# Side-chain replacements in a minibinder against a glyoxalase-family protein

The target was a glyoxalase/bleomycin resistance/extradiol dioxygenase family protein from a Chloroflexota bacterium.

Target sequence: MALKLIINMPIRNVARSTAFWQGLGYAFDARYASDNVCSLILGDDMIAMLHEDAGFAGNTDRAIADPQTTTEAIISIAVPTRADVDATMTKALAHGAREFGSGADHGFIYHRSFVDLDGHQWEVFWMDATAA

Starting binder: GRRRLFSNDEDRREYLMYLIAEQLINFSRRMEKKKRNILKAYEDGDGNGGMTKEEAEAKLAEIDEVLDRYAEYALAEMKRVRQ

Co-folded model of the target and the binder:
Amino acid sequence: MALKLIINMPIRNVARSTAFWQGLGYAFDARYASDNVCSLILGDDMIAMLHEDAGFAGNTDRAIADPQTTTEAIISIAVPTRADVDATMTKALAHGAREFGSGADHGFIYHRSFVDLDGHQWEVFWMDATAA
Amino acid sequence: GRRRLFSNDEDRREYLMYLIAEQLINFSRRMEKKKRNILKAYEDGDGNGGMTKEEAEAKLAEIDEVLDRYAEYALAEMKRVRQ
Repeated sequence: MALKLIINMPIRNVARSTAFWQGLGYAFDARYASDNVCSLILGDDMIAMLHEDAGFAGNTDRAIADPQTTTEAIISIAVPTRADVDATMTKALAHGAREFGSGADHGFIYHRSFVDLDGHQWEVFWMDATAA
Repeated sequence: GRRRLFSNDEDRREYLMYLIAEQLINFSRRMEKKKRNILKAYEDGDGNGGMTKEEAEAKLAEIDEVLDRYAEYALAEMKRVRQ
């Protein structure tokens, strides 16, 4: 049974986030775009809906975590090749993210991390599925 | 009735492989934080009876060795899961 995953995240500005993720080579689902929401396609069944702060706040009575000063979640993205880890990081840094920590290369697993423009923490990793 | 998390063994193995990978990545982040704390303690305590450069380097090397052993264990687990 395959599940669908949609994660809703607060952002400061839709145009800024759209430019960032398009710079990383990701697509958005235009059918669900608006002036204050964009839908980042992370994979076949994985969407990140990015809401500007005021719209995000309308979905909850709870206080909203500030990702610039707190870690609310860490999102790990498995990419197909080792080179894709470095390519993703290079693009993220070129578009204004900052690298978080030093990452690690274990040979059969390679990972690096960035904090995006809104403070959200992302892990990018590759795993050798044939590792023996 | 029995409830299945996975429809076949290949899906189960793939899930376990990613779980092992995430455990190693999580451990790696924890070790990196320890290294940052050591470097900060060295920088903050320099000249004040704090840690010497050689002591800091030794502590960093110990953390790297622990991480290497954990990565070796993770690899052995992945090999076992694939079989």

Nothing here rests on measurement; every structure and binding effect is a prediction.

## Round 1

The p.Ile25Tyr/p.Leu75Met variant was predicted to bind far less strongly than the starting binder, which remained the current lead. In the binder's first helix, Ile25 had nestled among target Ile109, His111, Glu123 and Phe125; in the second, Leu75 had met target Phe108. The variant could not be placed reliably, so its contacts were unknown. Tyrosine may have been too large for the enclosed site.

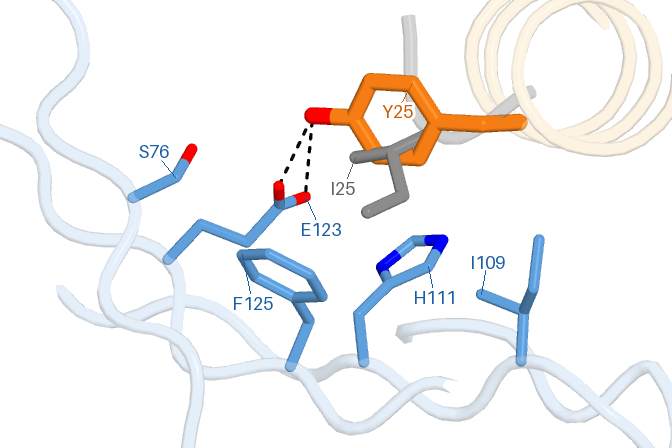
The p.Ile25Tyr site with target Ile109, His111, Glu123 and Phe125, showing the old side chain in gray, the new one in orange and target residues in blue. Here and below, any dashes link polar atoms that lie close in one sampled model; the description keeps to bonds found in a majority of the models.

## Round 2

The predicted outcome of p.Ile25Tyr/p.Leu75Arg for target engagement was a large loss. Again no dependable binding arrangement emerged. Two different residues at binder position 75 had given the same result, casting suspicion on the shared tyrosine, although it was never tested alone.

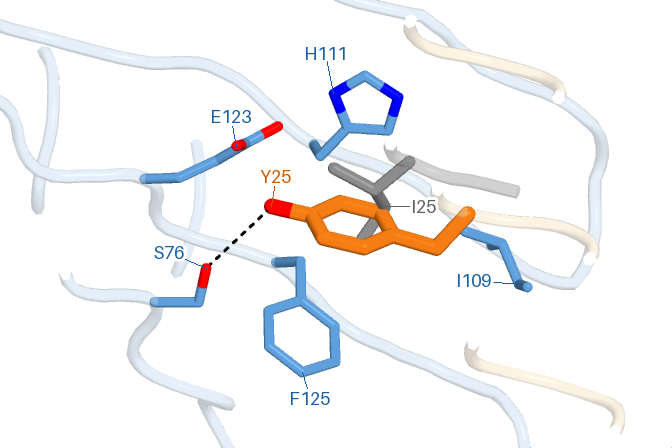
The p.Ile25Tyr site with target Ser76, Ile109, His111, Glu123 and Phe125.

## Round 3

All told, p.Tyr18Ile/p.Glu32Thr was expected to bind more weakly. On the first helix, binder Tyr18 had covered target Ala78, Phe125 and Met127, while Glu32 had hydrogen-bonded to the backbone of target Ser102. The variant's position on the target was uncertain. Either shorter side chain might have fallen short of these partners.

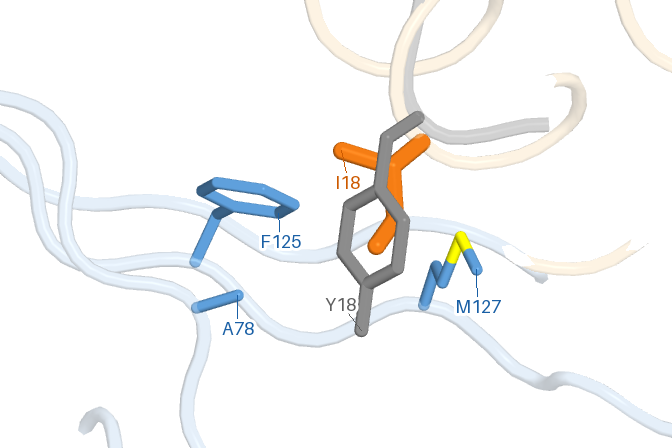
The p.Tyr18Ile site with target Ala78, Phe125 and Met127.

## Round 4

The binder bearing p.Glu22Met/p.Leu75Lys engaged the target more tightly in the prediction and became the current lead. Binder position 22 traded a hydrogen bond to target Ser76 for packing against Ser76 and Phe125, while Lys75 kept the contact with target Phe108. Binder Arg82 also reached target Ala131, and Ile25 left target Glu123. Removing an acid from beside an aromatic ring may have helped, but the replacements were not separated.

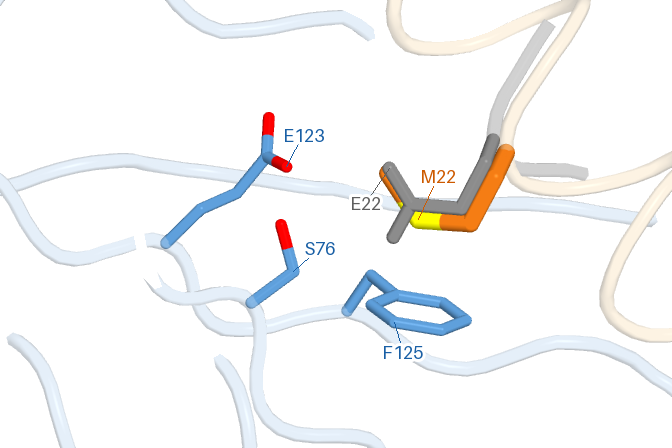
The p.Glu22Met site with target Ser76, Glu123 and Phe125.

## Round 5

The p.Arg4Met/p.Arg29Gln variant was predicted to bind about as strongly as the current lead and was not kept. Binder position 4, in a loop, made no lasting target contact either way. Binder Arg29 had touched target Ile74 and formed a salt bridge with Glu123; glutamine instead hydrogen-bonded to target Ser113 and Glu123. Neutral polar bonds apparently could stand in for the charge pair.

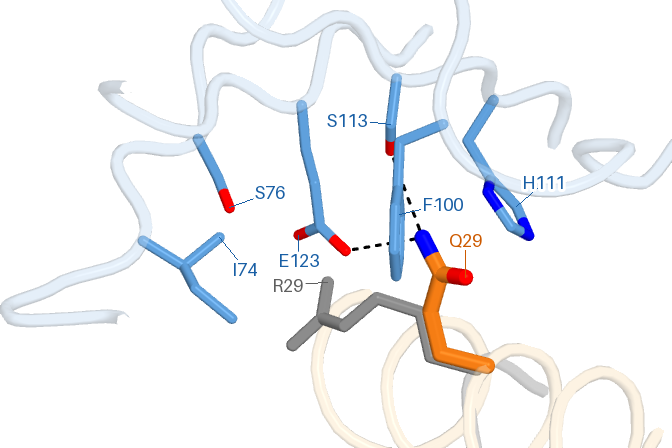
The p.Arg29Gln site with target Ile74, Ser113 and Glu123.

## Round 6

For p.Phe6Tyr/p.Leu67His, the computed outcome was essentially no change, and the current lead stayed. Binder loop position 6 remained clear of the target, and His67 on the second helix met target His106 as leucine had. Binder Ser28 gained a hydrogen bond to that histidine while Leu24 lost target Ile109, changes that may have offset each other.

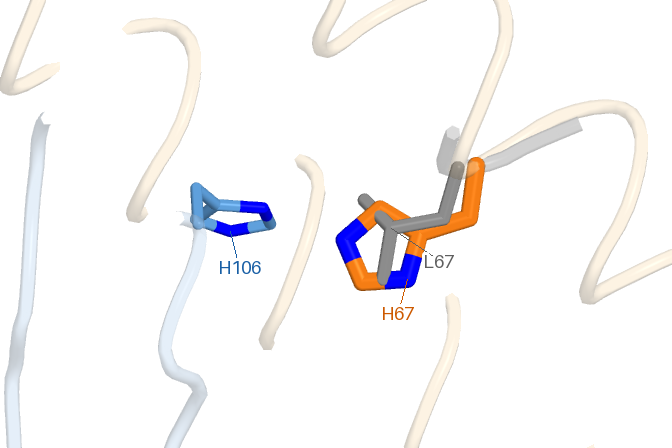
The p.Leu67His site with target His106.

## Round 7

Overall, p.Ser28Asp was predicted to bind more strongly and became the current lead. Binder Ser28, on the first helix, had hydrogen-bonded only to target His111. Aspartate bonded to both target His106 and His111 and fitted against them and Ala104. This lone replacement gained despite lost contacts between binder Leu24 and target Ile109, and binder Leu67 and target His106. A carboxylate's two oxygens probably suited the pair of histidine donors.

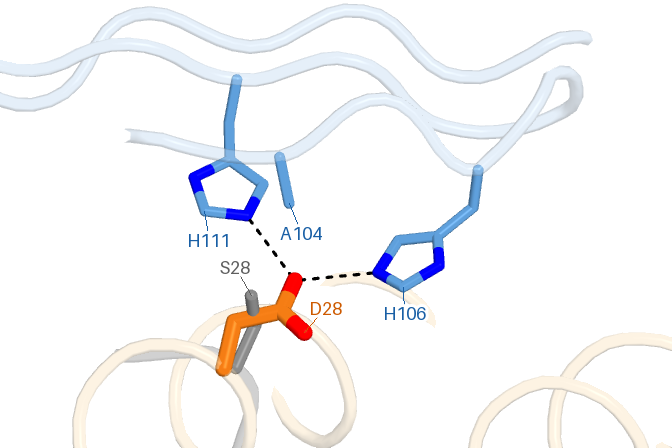
The p.Ser28Asp site with target Ala104, His106 and His111.

## Round 8

The binder carrying p.Met22Trp/p.Met78Ile was modelled to engage less tightly than the current lead. Binder Trp22 only grazed target Ser76 and Glu123, losing methionine's contact with Phe125. Ile78, on the second helix, still met target Phe108, but binder Arg82 lost backbone hydrogen bonds to target Asp128 and Ala131. A poorly fitting indole or a branched residue disturbing the helix end could have been responsible.

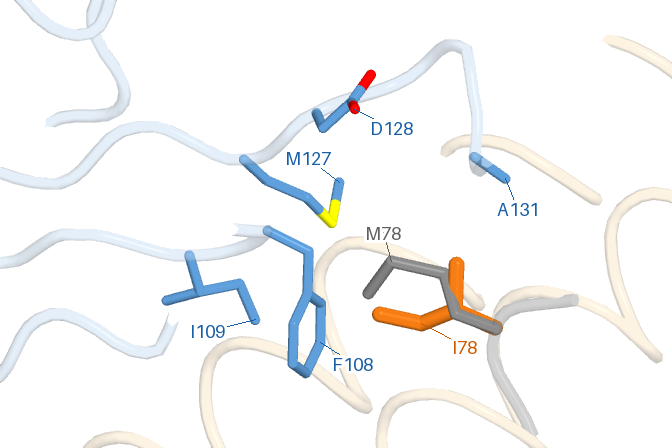
The p.Met78Ile site with target Phe108, Met127, Asp128 and Ala131.

## Round 9

The p.Met22Ala/p.Arg29Tyr variant was expected to bind about as strongly, leaving the current lead in place. Binder Ala22 no longer reached the target, though neighboring Ala21 shifted from target Met127 to Phe125. Tyr29 gave up the salt bridge, lay against target Phe100, Gly103 and His111, and hydrogen-bonded to His111 and Ser113. Either methionine's packing was dispensable or tyrosine compensated for it.

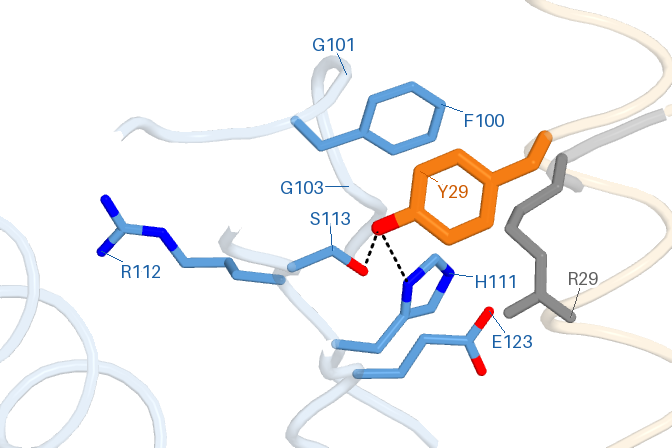
The p.Arg29Tyr site with target Phe100, Gly103, His111, Ser113 and Glu123.

## Round 10

The modelled effect of p.Asp28Gln/p.Arg29Tyr on engagement was a loss. Binder Gln28 still touched target Ala104 and His111 but made neither of aspartate's histidine hydrogen bonds. Tyr29 bonded to target His111 and Ser113 as in round 9, where it had been tolerated. The longer, uncharged residue at 28 was therefore the likelier cause.

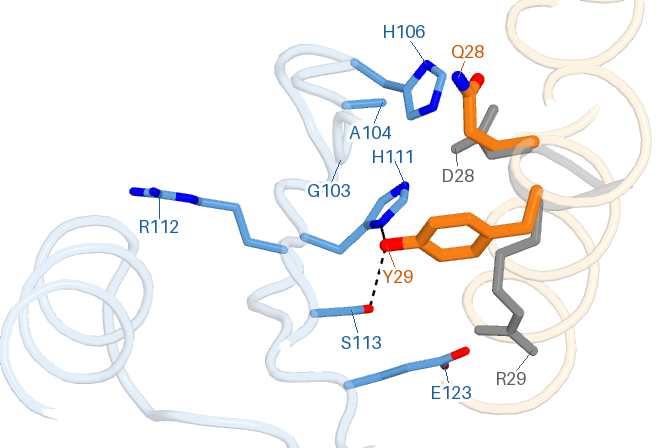
The p.Asp28Gln/p.Arg29Tyr sites with target Ala104, His106, His111, Ser113 and Glu123.

## Round 11

On balance, p.Arg13Lys/p.Lys75Leu bound much like the current lead in the prediction and was set aside. Binder position 13, on the first helix, had no persistent target partner with either residue. Leu75 met target Phe108 just as lysine's hydrocarbon stem had. This suggested that charge mattered little there, and that the round 4 gain owed more to position 22.

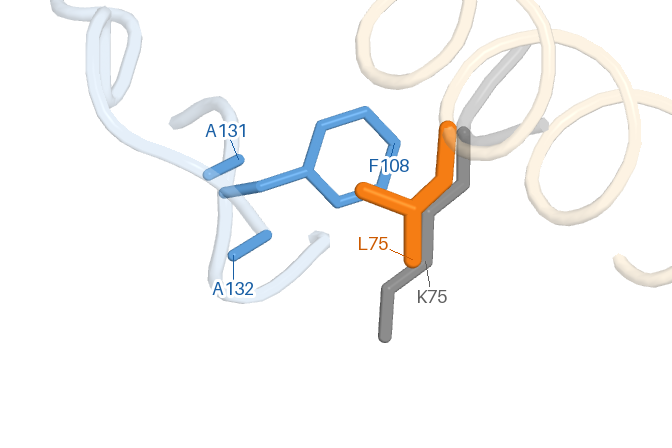
The p.Lys75Leu site with target Phe108, Ala131 and Ala132.

## Round 12

The binder bearing p.Tyr18Ile/p.Ala74Pro was predicted to engage less tightly than the current lead. Binder Ile18 retained target Met127 but lost Ala78 and Phe125. Position 74 only brushed target Phe108 before and after, although proline, lacking a backbone amide hydrogen, could have distorted the second helix. Together with round 3, this suggested a need for tyrosine's broad ring without isolating it.

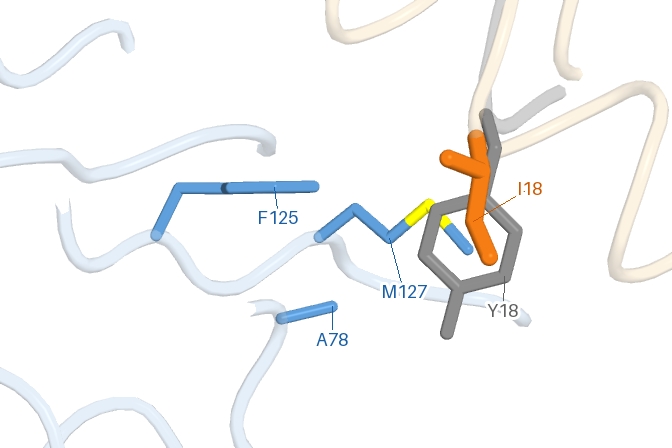
The p.Tyr18Ile site with target Ala78, Phe125 and Met127.

## Round 13

The p.Ile25Phe/p.Arg82Gln variant was computed to bind less strongly. Binder Phe25 kept isoleucine's partners and added target Glu123, but binder Ala21 lost target Ile109 and Met127, as though the ring had propped the helix away. At the binder's end, Arg82 had hydrogen-bonded to the backbone of target Asp128, Ala129 and Ala131; glutamine held only Ala129. Both replacements could have contributed.

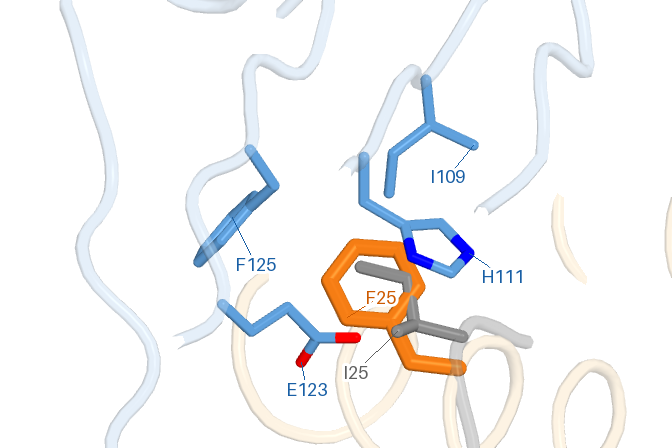
The p.Ile25Phe site with target Ile109, His111, Glu123 and Phe125.

## Round 14

The expected outcome of p.Arg29Tyr/p.Lys75Trp was no real change, so the current lead was retained. Binder Tyr29 again exchanged the salt bridge for contact with target Phe100 and hydrogen bonds to His111 and Ser113. Trp75 touched target Ala131 as well as Phe108, and binder Met78 reached target Ile109. The added contacts did not explain the flat result.

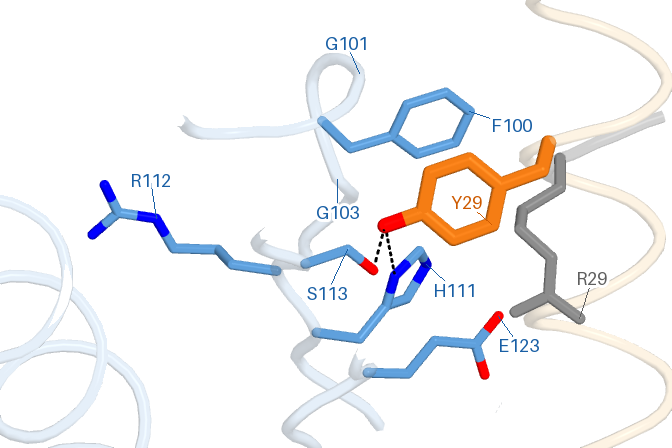
The p.Arg29Tyr site with target Phe100, His111, Ser113 and Glu123.

## Round 15

Taken as a whole, p.Arg82Lys was predicted to bind about equally well and was not carried forward. Binder Lys82 hydrogen-bonded to the backbone of target Asp128 and Thr130, whereas arginine had reached Asp128, Ala129 and Ala131. A long, positively charged donor seemed sufficient for this loop's carbonyl oxygens, whatever the exact bonding pattern.

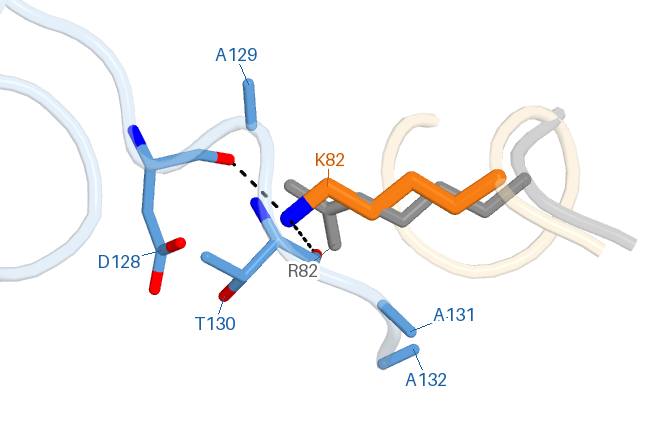
The p.Arg82Lys site with target Asp128, Ala129, Thr130 and Ala131.

## Round 16

The binder carrying p.Glu32Asp/p.Met78Phe was modelled to engage more tightly and became the current lead. Binder Asp32 kept glutamate's hydrogen bonds to target Ser102 while releasing Gly101. Phe78 spread across target Phe108, Met127 and Asp128, where methionine had met only Phe108. Binder Arg82 gained a salt bridge with target Asp128 and a backbone bond to Thr130, although binder Ala21, Ala71 and Lys79 lost contacts. The ring may have seated the helix end better, but neither replacement was tested alone.

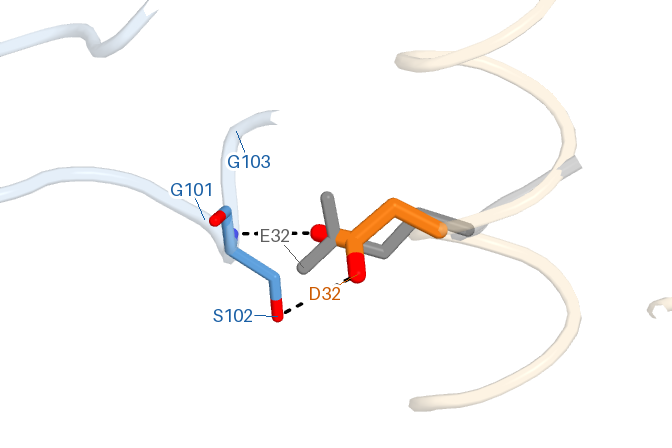
The p.Glu32Asp site with target Gly101, Ser102 and Gly103.

## Round 17

The p.Arg36Val/p.Arg82Gln variant was predicted to bind less strongly and was dropped. Binder Arg36, on the first helix, had only skimmed target Phe100 and Gly101, and valine made no lasting contact. Gln82 kept a backbone bond to target Asp128 but lost the salt bridge and the other loop contacts. Binder Asp32 also lost its backbone bond to target Ser102. With rounds 13 and 15, this pointed toward a need for positive charge at 82.

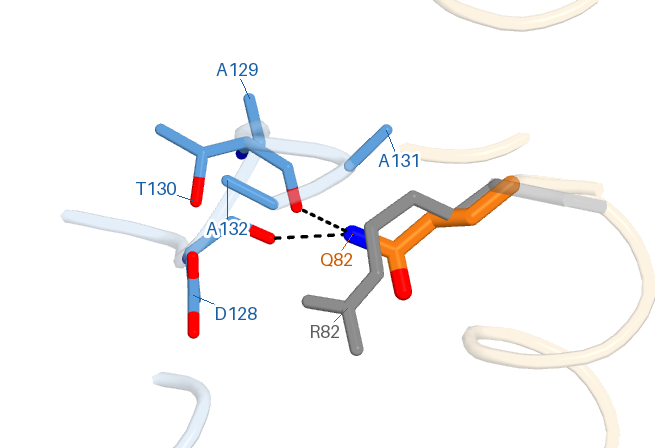
The p.Arg82Gln site with target Asp128, Ala129, Thr130 and Ala131.

## The resulting binder and the target's preferences

The best design came from round 16 and carried p.Glu22Met/p.Ser28Asp/p.Glu32Asp/p.Leu75Lys/p.Met78Phe. It was predicted to bind far more strongly than the starting binder, with a confidently modelled interface.

Final binder: GRRRLFSNDEDRREYLMYLIAMQLINFDRRMDKKKRNILKAYEDGDGNGGMTKEEAEAKLAEIDEVLDRYAEYAKAEFKRVRQ

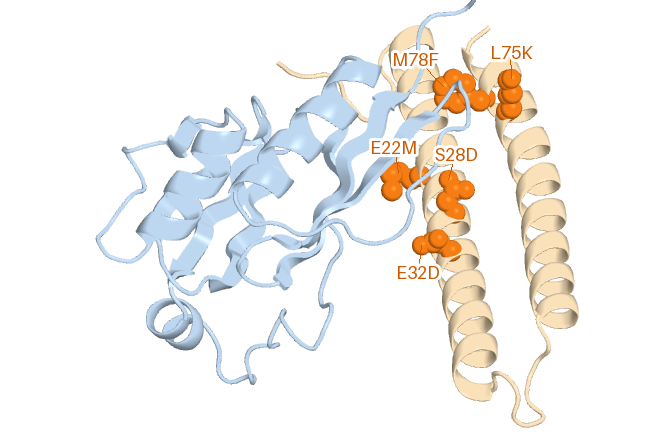
The final complex, with the target in pale blue, the binder in pale orange and side chains differing from the start as orange spheres.

The predictions favored a largely nonpolar face over target Phe108, Ile109, Phe125 and Met127. Binder Met17, Tyr18, Ala21, Met22, Leu24 and Ile25 supplied it from the first helix, and Phe78 from the second. A broad ring appeared to suit positions 18 and 78, and a compact aliphatic side chain position 25.

Around that face, the predictions favored aspartate at binder position 28 between target His106 and His111, the only gain traced to a single replacement. They also favored an acid at 32 beside target Ser102, and arginine or lysine at 82 against the target loop from Asp128 to Ala131. Binder position 29 tolerated arginine, glutamine or tyrosine, all able to donate hydrogen bonds, and position 75 tolerated leucine, lysine or tryptophan.

The predictions argued against aromatic rings at binder position 25, isoleucine at 18 or 78, tryptophan at 22, glutamine at 28 or 82, threonine at 32 and proline at 74. Each appeared only alongside another replacement, so these cautions remained inferences.